# Mutating an antibody against a bacterial DUF4178 domain-containing protein

Target, a bacterial DUF4178 domain-containing protein (possibly a single domain of it): MNYIGTWEFHSVGTLNENDEMVYMGAEEYLKSPMPYVDETDPEAVEDEIKERKRTIGGKIALCEEGELYMLQPLPEGVSQEQVDVAVKAGHIKLYDGMMTDDPMRWEERDGEVWLEVGMGMSDDGWVKLSDEEGFLNFMNIRYTKSE

Starting antibody Fv: VH: QVQLVQSGAEVKKPGSSVKVSCKASGGISKFDLVGWVRQAPGQGLEWVGSVIPAFIFPNYARKFQGRVTITADKSSNIAYMELTSLRFEDTAVYYCARGELSYNLKTTDQPSGGQDVWGQGTTVTVSS VL: QSALTQPPSASGSPGQSVTISCTGTYNVNNAEHSFSWYQQHAGKVPKLMIFEVNMQPSGVPDRFSGSKSGNTASLTVSGLQAEDEADYYCSSLNTRHFKYVFGGGTKLTVL

This is the structural model for those sequences.
């Protein structure tokens, strides 16, 4: 499979009542319960929804020469001038109009995608992202290739 | 061996700002969780905010949203917490803490871990 | 408000076992959350005693153990010693958004 390209949010994993991993698409995730959020507090609910939307808008860009960019949408209500200041100051980078940082390393190994995450994160510092269903899965978020 | 060394105590007036530094000798990996926790006199631990260097956005407790900024300088291994519009109730010891996240601890693809390294704490006193 | 409820105090005699509870409104260890216990002696920095419900960091005595049942996690201190007298905090880390919450703390007294 050609892994080079942009991969966008598909679904997010959670455990069901039987401790089985299940994946929810964007619409289902936005409507799903909010444990540890006081649902009678409208500001707390709004903050949780904002964070779920940030997850849903996320992407991963796999580039040639082993570069991988984690991409996030610009926050709502941020002006282009604020973005330009942050970029000039070196606080963020832009990739296709999305916020990112320095790239990470990825490798193809026996037809699978591996991401370098460092020795503390895994035994050898790498984790497999590709799965048998054709997604990239990182931190229980499934990504599907864009076009 | 990682050690976290924080900047010295601060005495501030209400309405001013404080910036506390936290230097990680021994380095911080991209997926380490750097958190800030405070403790007012005689009170429990209260999370202020955290950041993972690999992710762009820090996360803040709602009560601090709008007046706290948490950053990390990857080249120097120094994290910062700046708290503005200081109030008397912000008088506390402010800790930085680091947690090593790991996939090896769960049957899921989501990493987990606890804050295993703590700085010595920085006392911030807000008085007129 | 804290989503994690602890008793404000607990006590035991040397050599006994004491269990401190921490109750959440949802399963305290699921795909989105990582659960931990911290010990804090008076005037000292907090120390991680248990992470991921029941895992011990290096250097923590085996007599500190963690467990869960539904939305209640427990820290058990067996073979209680005078040095175990401290405040104990549970915490939950949301591992999707990396937000913490701490319980209110439990003061453990060794009689």
């Amino acid at each position: 499979m050609n892994y080079i390209g942009t991969w966008e949010f598909h679904s997010v994993g959670t455990l069901n009542e039987n401790d089985e991993m299940v994946y929810m698409g964007a619409e289902e995730y936005l409507k799903s319960p909010m444990p540890y959020v006081d649902e009678t507090d409208p500001e707390a609910v709004e903050d949780e929804i904002k964070e779920r939307k940030r997850t849903i808008g996320g992407k991963i860009a796999l580039c040639e020469e082993g570069e991988l960019y984690m991409l996030q949408p610009l926050p709502e209500g941020v002006s282009q001038e604020q973005v330009d200041v942050a970029v000039k100051a070196g606080h963020i980078k832009l990739y296709d109009g999305m916020m990112t940082d320095d790239p990470m390393r990825w490798e193809e190994r026996d037809g699978e995608v591996w991401l370098e995450v460092g020795m503390g994160m895994s035994d050898d510092g790498w984790v497999k992202l590709s799965d048998e269903e054709g997604f990239l899965n990182f931190m229980n978020i499934r990504y599907t290739k864009s076009e | 061996q990682v050690q976290l060394v924080q900047s010295g105590a601060e005495v501030k007036k209400p309405g001013s700002s404080v910036k506390v530094s936290c230097k990680a000798s021994g380095g911080i990996s991209k997926f380490d969780l750097v958190g800030w926790v405070r403790q007012a006199p005689g009170q429990g631990l209260e999370w202020v905010g955290s950041v993972i260097p690999a992710f762009i956005f820090p996360n803040y407790a709602r009560k601090f949203q709008g007046r706290v900024t948490i950053t990390a300088d990857k080249s120097s291994n120094i994290a910062y917490m700046e708290l503005t519009s200081l109030r008397f109730e912000d008088t506390a010891v402010y800790y930085c803490a680091r947690g090593e996240l790991s996939y090896n601890l769960k049957t899921t693809d989501q990493p987990s871990g606890g804050q295993d390294v703590w700085g010595q704490g920085t006392t911030v006193t807000v008085s007129s | 408000q804290s989503a994690l409820t602890q008793p404000p105090s607990a006590s035991g005699s040397p050599g006994q076992s004491v269990t401190i509870s921490c109750t959440g409104t949802y399963n305290v260890n699921n795909a989105e959350h990582s659960f931990s216990w911290y010990q804090q002696h008076a005037g000292k920095v907090p120390k991680l005693m248990i992470f991921e419900v029941n895992m011990q960091p290096s250097g923590v005595p085996d007599r500190f153990s963690g467990s869960k049942s539904g939305n209640t996690a427990s820290l058990t201190v067996s073979g209680l010693q005078a040095e175990d007298e401290a405040d104990y905090y549970c915490s939950s880390l949301n591992t999707r958004h990396f937000k913490y919450v701490f319980g209110g703390g439990t003061k453990l007294t060794v009689l």

Antibody residues are labelled HC (heavy chain) or LC (light chain) and numbered sequentially along each chain; unlabelled residues belong to the target. Nothing here has been tested at the bench: all structures and effects on binding are computed.

The HC covers a hydrophobic patch including Met104, Val117, Met121, Phe138 and Met139. The LC meets the strand around Val12, the loop bearing Pro35 and Tyr36, and a helix carrying Glu48 and Glu51. Each mutant is built on and compared with the incumbent, the best design so far.

## 1. HC Asn59Tyr, HC Ser102Leu, LC Tyr26Trp, LC His97Lys

HC Asn59 grazes Glu51 and Arg54, and HC Ser102 grazes Gly120 and Met121. LC Tyr26 lies against Pro35 and Tyr36, LC His97 against Glu51. The mutant ranks worse and is dropped.

LC Lys97 bonds to Tyr29 and Glu48 but sits near the like-charged Arg52. LC Trp26 loses Tyr36, and the larger HC residues gain nothing. Repulsion or lost packing could be responsible.

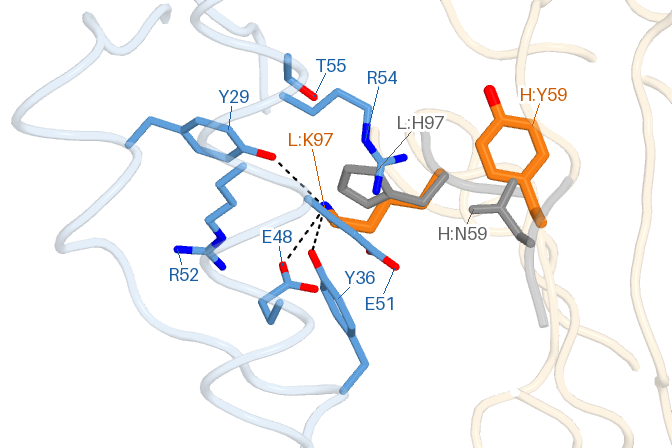
LC His97Lys and HC Asn59Tyr near Glu48, Glu51 and Arg52, with old side chains gray, new ones orange and target residues blue. Here and below, any dashes link polar atoms that lie close in one sampled model; the text counts only contacts that most of the models share.

## 2. HC Glu100Lys, LC Ser92Asn

HC Glu100 in CDR-H3 skims Gly120, and LC Ser92 in CDR-L3 skims Tyr36. Computed binding holds level, so the incumbent stays.

LC Asn92 settles against Tyr36, while HC Lys100 remains marginal. The charge reversal is probably tolerated because neither side chain has a charged target partner.

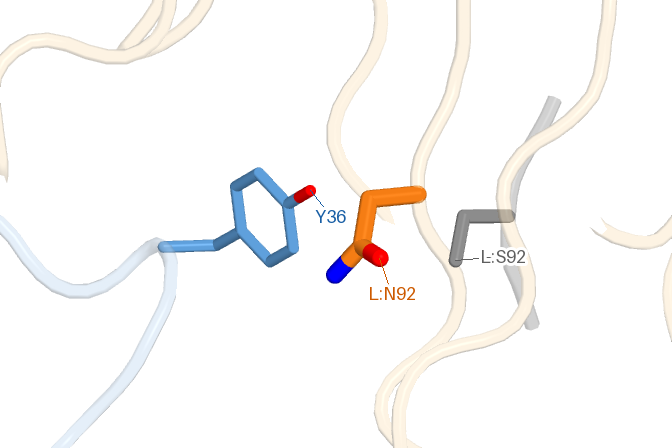
LC Ser92Asn beside Tyr36.

## 3. HC Tyr103Val, LC Asn27Asp

HC Tyr103 contacts Met121, Val127 and Phe138 and hydrogen-bonds to the backbones of Met121 and Met139. LC Asn27 has no lasting partner. The ranking hardly moves, and neither mutation is kept.

HC Val103 only brushes the two methionines, and LC Asp27 stays free. The tyrosine's contacts apparently matter less than they seem to.

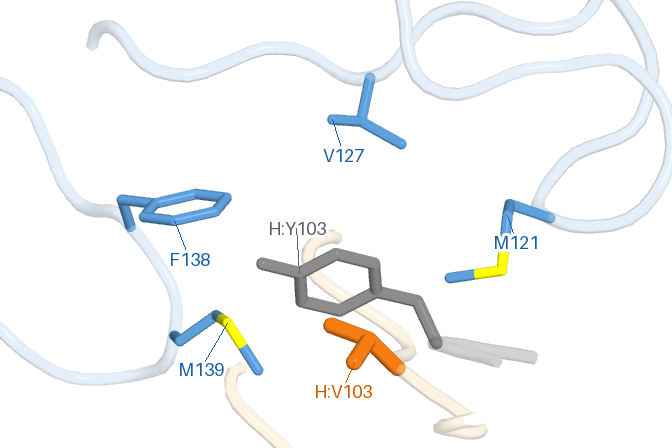
HC Tyr103Val with Met121, Val127, Phe138 and Met139.

## 4. LC Asn94Tyr, LC Arg96Pro

In CDR-L3, LC Asn94 makes no stable contact, while LC Arg96 touches Val12 and bonds to the Gly13 backbone. Computed binding goes up, making this the incumbent.

The pose shifts. LC Tyr94 rests on Pro35 and Tyr36, and LC Pro96 nestles among Val12, Tyr29 and Ile141. Both rings plausibly bury nonpolar surface, and proline may stiffen the loop, but their contributions cannot be separated.

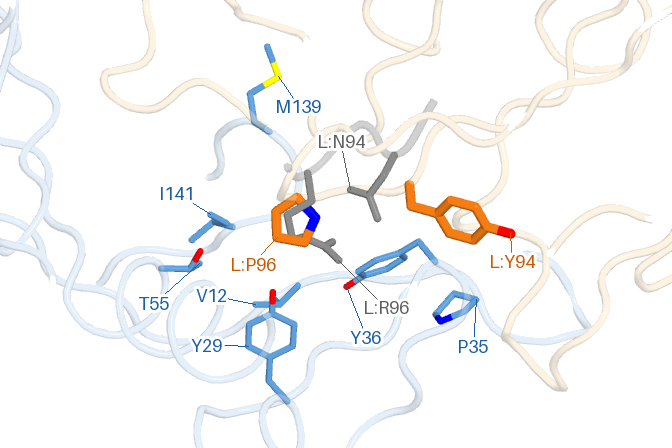
LC Arg96Pro and LC Asn94Tyr with Val12, Tyr29, Pro35, Tyr36 and Ile141.

## 5. LC Asn29Met, LC Glu32Ile, LC Thr95Asn, LC His97Ile

LC Asn29 and LC Glu32 lightly touch the Thr14 region. LC Thr95 hydrogen-bonds to Asn140, and LC His97 to Glu51 and Thr55. The mutant ranks about the same and is set aside.

LC Ile32 gains packing with Thr14, Leu15 and Met21, but LC Met29 finds no partner and both CDR-L3 residues lose their hydrogen bonds. Gains and losses may cancel.

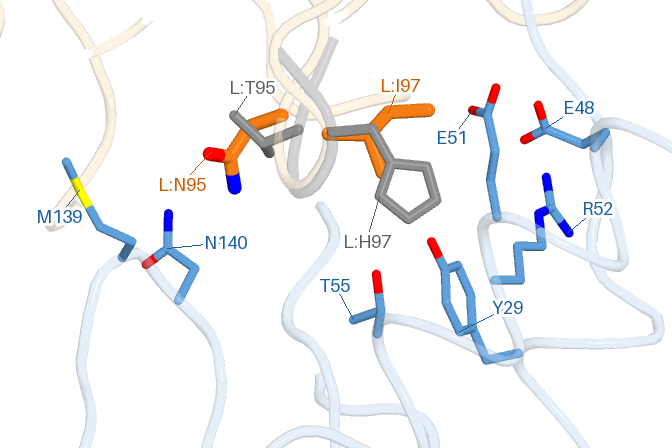
LC His97Ile and LC Thr95Asn near Glu51, Thr55 and Asn140.

## 6. HC Phe31Met, HC Ile56Val, HC Phe57Tyr, LC Pro96Ser

HC Phe31 in CDR-H1 fills the hydrophobic patch. HC Ile56 and HC Phe57 in CDR-H2 share Gln72 and Met99, and LC Pro96 sits by Val12. Computed binding goes down; the incumbent stands.

The HC replacements keep most contacts, though HC Met31 loses Met121 and HC Tyr57 loses Gln72. LC Ser96 scarcely reaches the proline's partners, making it a plausible but unproven culprit.

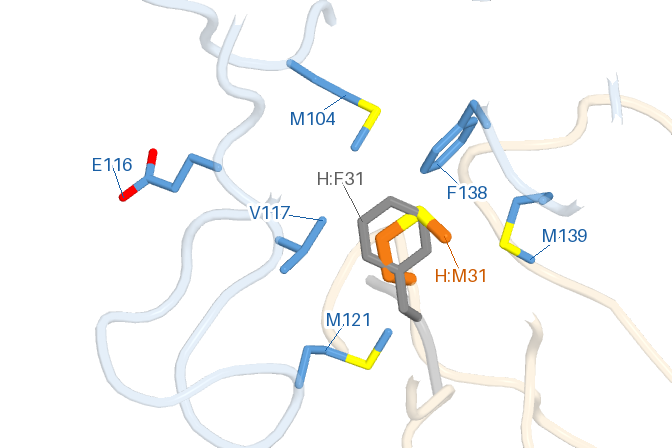
HC Phe31Met among Met104, Val117, Met121, Phe138 and Met139.

## 7. HC Phe31His, LC Asn29Ser

HC Phe31 touches Met104, Val117, Met121, Phe138 and Met139, whereas LC Asn29 is peripheral. This pair ranks far worse and is discarded.

HC His31 bonds to the Glu116 backbone but gives up Phe138 and Met139. LC Ser29 stays peripheral. Burying a polar ring among nonpolar side chains probably costs more than the hydrogen bond repays.

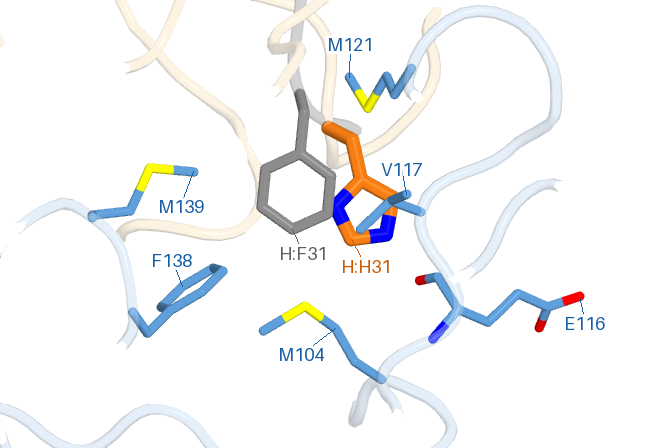
HC Phe31His with Glu116, Val117, Phe138 and Met139.

## 8. HC Tyr103Leu, HC Thr108Glu

HC Tyr103 still spans Met121, Val127 and Phe138, while HC Thr108 has no regular partner. Computed binding is essentially unchanged, as is the incumbent.

HC Leu103 contacts Val117, Met121, Val127 and Met139, and HC Glu108 stays unengaged. Together with the valine result, this suggests that HC position 103 needs no aromatic ring.

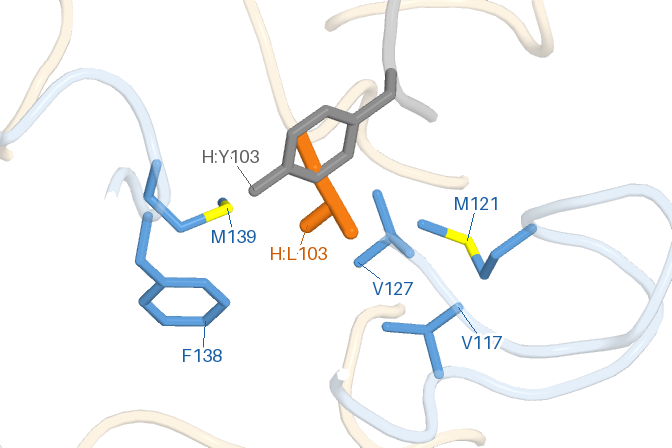
HC Tyr103Leu with Val117, Met121, Val127 and Met139.

## 9. HC Phe31His, HC Phe57Ser

HC Phe31 occupies the hydrophobic patch, and HC Phe57 lies across Arg54, Gln72, Pro75 and Met99. Computed binding goes down sharply, and the mutant is rejected.

HC His31 again bonds to the Glu116 backbone, now losing Met104 and Met139. HC Ser57 only grazes Gln72. Two large drops with histidine implicate it, although the missing CDR-H2 ring may contribute here.

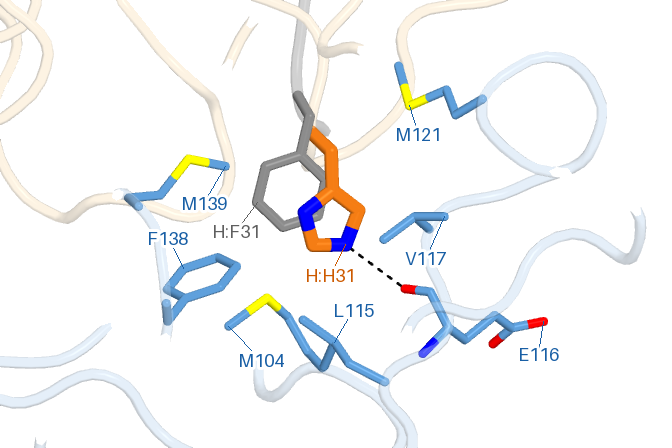
HC Phe31His beside Met104, Glu116, Met121 and Phe138.

## 10. HC Gln110Tyr, LC Phe98Tyr

HC Gln110 in CDR-H3 leans on Leu15, and LC Phe98 on Met139. The mutant ranks better and takes over as incumbent.

HC Tyr110 reaches Met121, Phe138 and Met139, while HC Tyr103 gives up some contacts there. LC Tyr98 keeps Met139. The added ring on the hydrophobic patch is the likelier cause, though it is never tested alone.

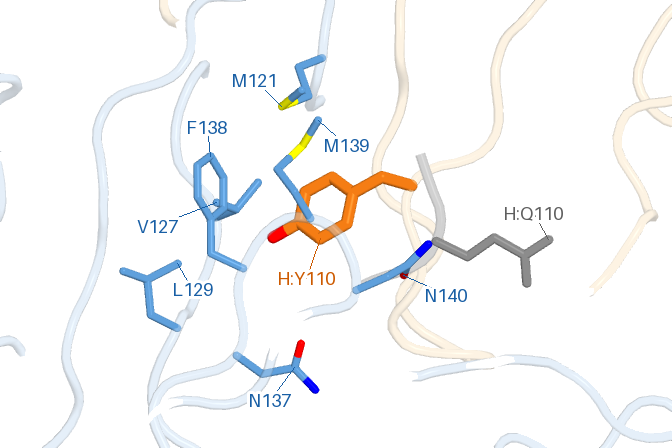
HC Gln110Tyr with Met121, Phe138 and Met139.

## 11. HC Phe31Ile, HC Thr107Asn

HC Phe31 contacts Met104, Val117, Met121 and Phe138; HC Thr107 just reaches Met21. The result is effectively a tie, leaving the incumbent in place.

In a shifted pose, HC Ile31 trades Met104 for Met139, HC Lys30 picks up Met104, and HC Asn107 is free. A branched hydrophobic side chain seems able to replace the ring.

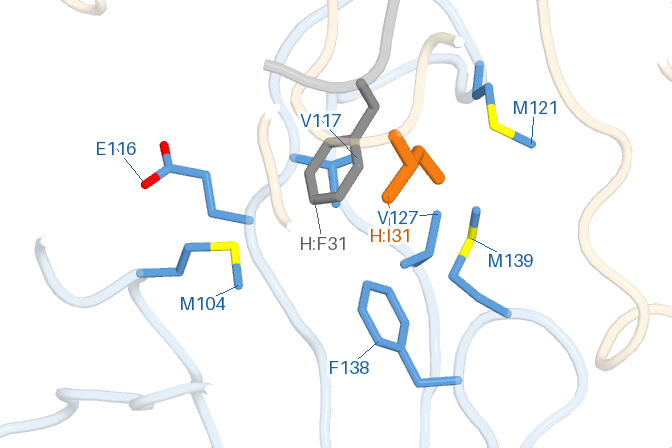
HC Phe31Ile among Val117, Met121, Phe138 and Met139.

## 12. HC Phe31Ser, HC Tyr110Lys

Both original rings press against Met121 and Phe138. Without them the design ranks far worse and is abandoned.

The pose moves, HC Ser31 retains only a trace of contact with Val117, and HC Lys110 engages nothing. Small polar and charged residues presumably cover this patch poorly.

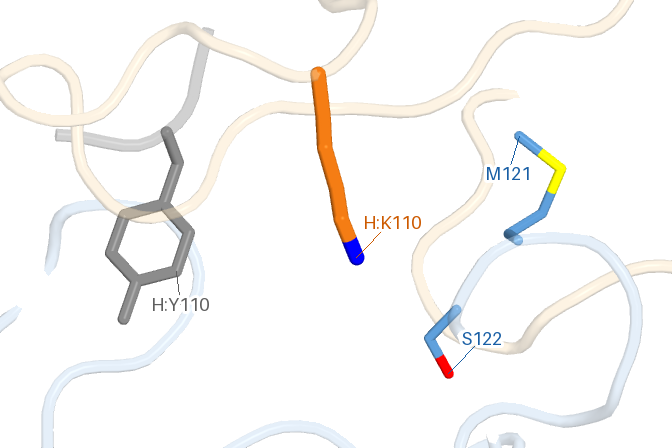
HC Tyr110Lys near Met121 and Ser122, with the old binder laid onto the new pose.

## 13. HC Leu101Gly, LC Pro96Leu

HC Leu101 rests against Met121, and LC Pro96 against Val12 and Ile141. A large fall in computed binding rules this mutant out.

HC Gly101 nearly loses Met121, while LC Leu96 keeps Val12 and swaps Ile141 for Tyr29. Besides changing the packing, both mutations could loosen their loops.

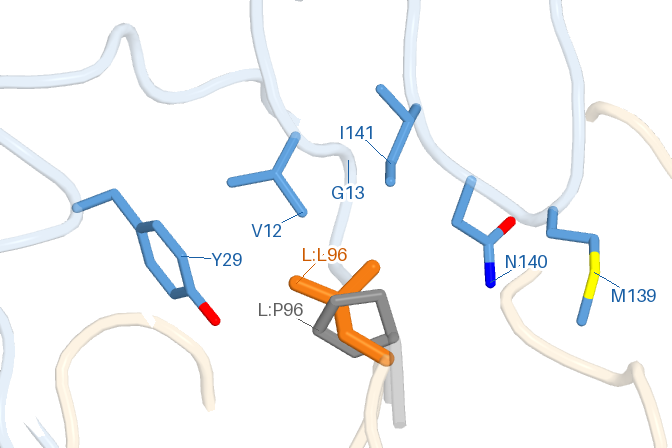
LC Pro96Leu with Val12, Tyr29 and Ile141.

## 14. HC Thr108Arg, LC Pro96Gly

HC Thr108 now skims Met21, Tyr23 and Asn140, and LC Pro96 holds Val12 and Ile141. The incumbent survives, as this mutant ranks worse.

In an altered pose, HC Arg108 contacts Asn137 and bonds to the Lys128 and Asn140 backbones, but LC Gly96 loses the proline's packing. Serine, leucine and glycine have all accompanied declines, suggesting that proline's shape matters.

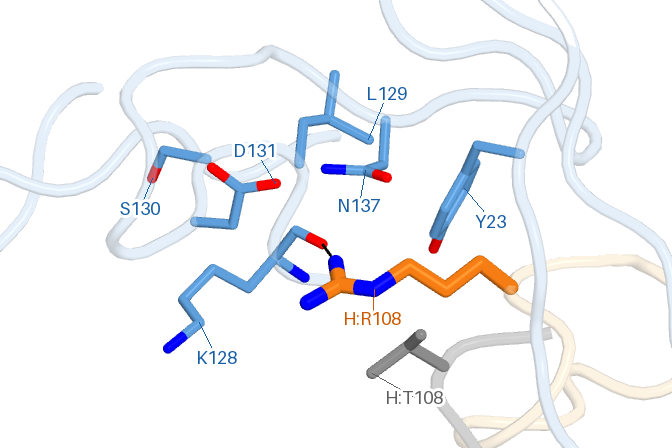
HC Thr108Arg near Lys128 and Asn137.

## 15. HC Ser102Ile, HC Tyr110Phe

HC Ser102 brushes Met121, while HC Tyr110 covers Met121, Phe138 and Met139. Computed binding goes down, so neither is adopted.

HC Phe110 keeps those partners and adds Val117; HC Ile102 has none. These contacts do not explain the decline. Bulk at HC position 102, also present in mutant 1, may be unwelcome, or the tyrosine hydroxyl may matter.

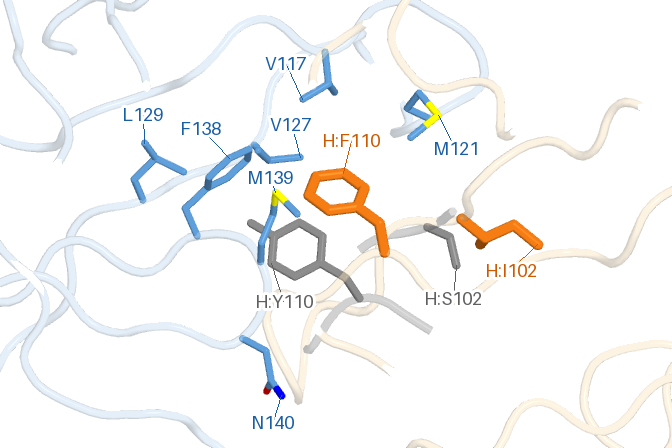
HC Tyr110Phe and HC Ser102Ile with Val117, Met121, Phe138 and Met139.

## 16. HC Phe31Ile, HC Asp109Asn, HC Pro111Phe, LC His97Asn

HC Phe31 sits in the hydrophobic patch, HC Asp109 touches Met21, and HC Pro111 has no stable contact. LC His97 meets Glu51 and Thr55. Computed binding goes up, and all four enter the incumbent.

The pose shifts, with HC Ile31 on Val117, Phe138 and Met139, and HC Phe111 unengaged. HC Asn109 adds a hydrogen bond to Tyr23, and LC Asn97 bonds to Tyr36 and Glu48. Since isoleucine brought no gain in mutant 11, the amides are plausible contributors.

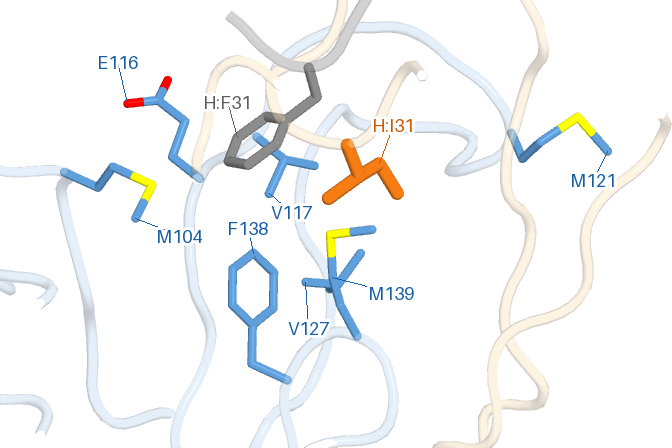
HC Phe31Ile with Val117, Phe138 and Met139.

## 17. LC Tyr98Thr, LC Lys99Leu

LC Tyr98 lies against Met139 and bonds to its backbone. LC Lys99 touches Tyr36 and forms salt bridges with Glu48 and Glu51. The mutant ranks worse and is not kept.

LC Thr98 loses contact, and LC Leu99 only skims Glu48. Threonine is probably too short, and leucine cannot complement the acidic helix.

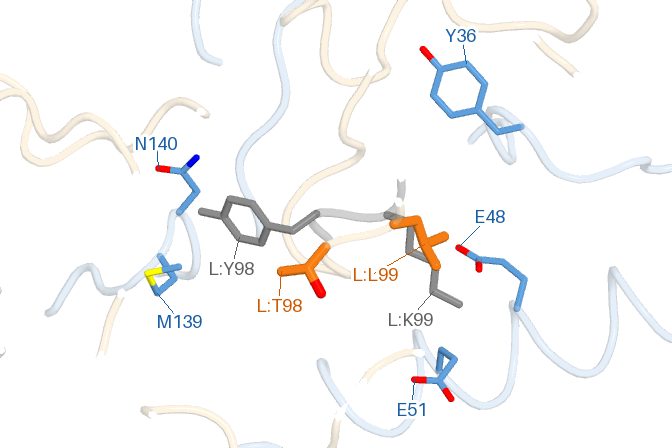
LC Lys99Leu and LC Tyr98Thr with Tyr36, Glu48, Glu51 and Met139.

## What the target wants

The best design overall is mutant 16, which also carries the mutations of mutants 4 and 10. It ranks far better than the start, with a confidently predicted interface.

Final sequence: VH: QVQLVQSGAEVKKPGSSVKVSCKASGGISKIDLVGWVRQAPGQGLEWVGSVIPAFIFPNYARKFQGRVTITADKSSNIAYMELTSLRFEDTAVYYCARGELSYNLKTTNYFSGGQDVWGQGTTVTVSS VL: QSALTQPPSASGSPGQSVTISCTGTYNVNNAEHSFSWYQQHAGKVPKLMIFEVNMQPSGVPDRFSGSKSGNTASLTVSGLQAEDEADYYCSSLYTPNYKYVFGGGTKLTVL

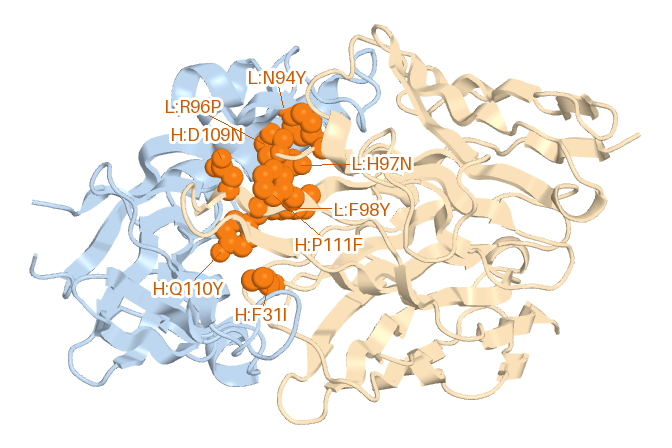
The final complex, with the target pale blue, the antibody pale orange and side chains differing from the start as orange spheres.

The predictions favor hydrophobic cover over Val117, Phe138 and Met139: isoleucine or phenylalanine at HC 31, tyrosine at HC 110 and LC 98, and leucine at HC 101. HC Ile56 and HC Phe57 extend the packing toward Gln72.

In CDR-L3, they favor LC Tyr94 against Pro35 and Tyr36, LC Pro96 against Val12, and LC Lys99 facing Glu48 and Glu51. Neutral hydrogen-bonding amides appear to suit LC 97 and HC 109, while HC 100 and HC 103 tolerate substitution.

They disfavor polar residues at HC 31, lysine at HC 110 or LC 97, bulk at HC 102, and replacing LC Pro96. Because every mutant combines several changes, each of these preferences remains an inference.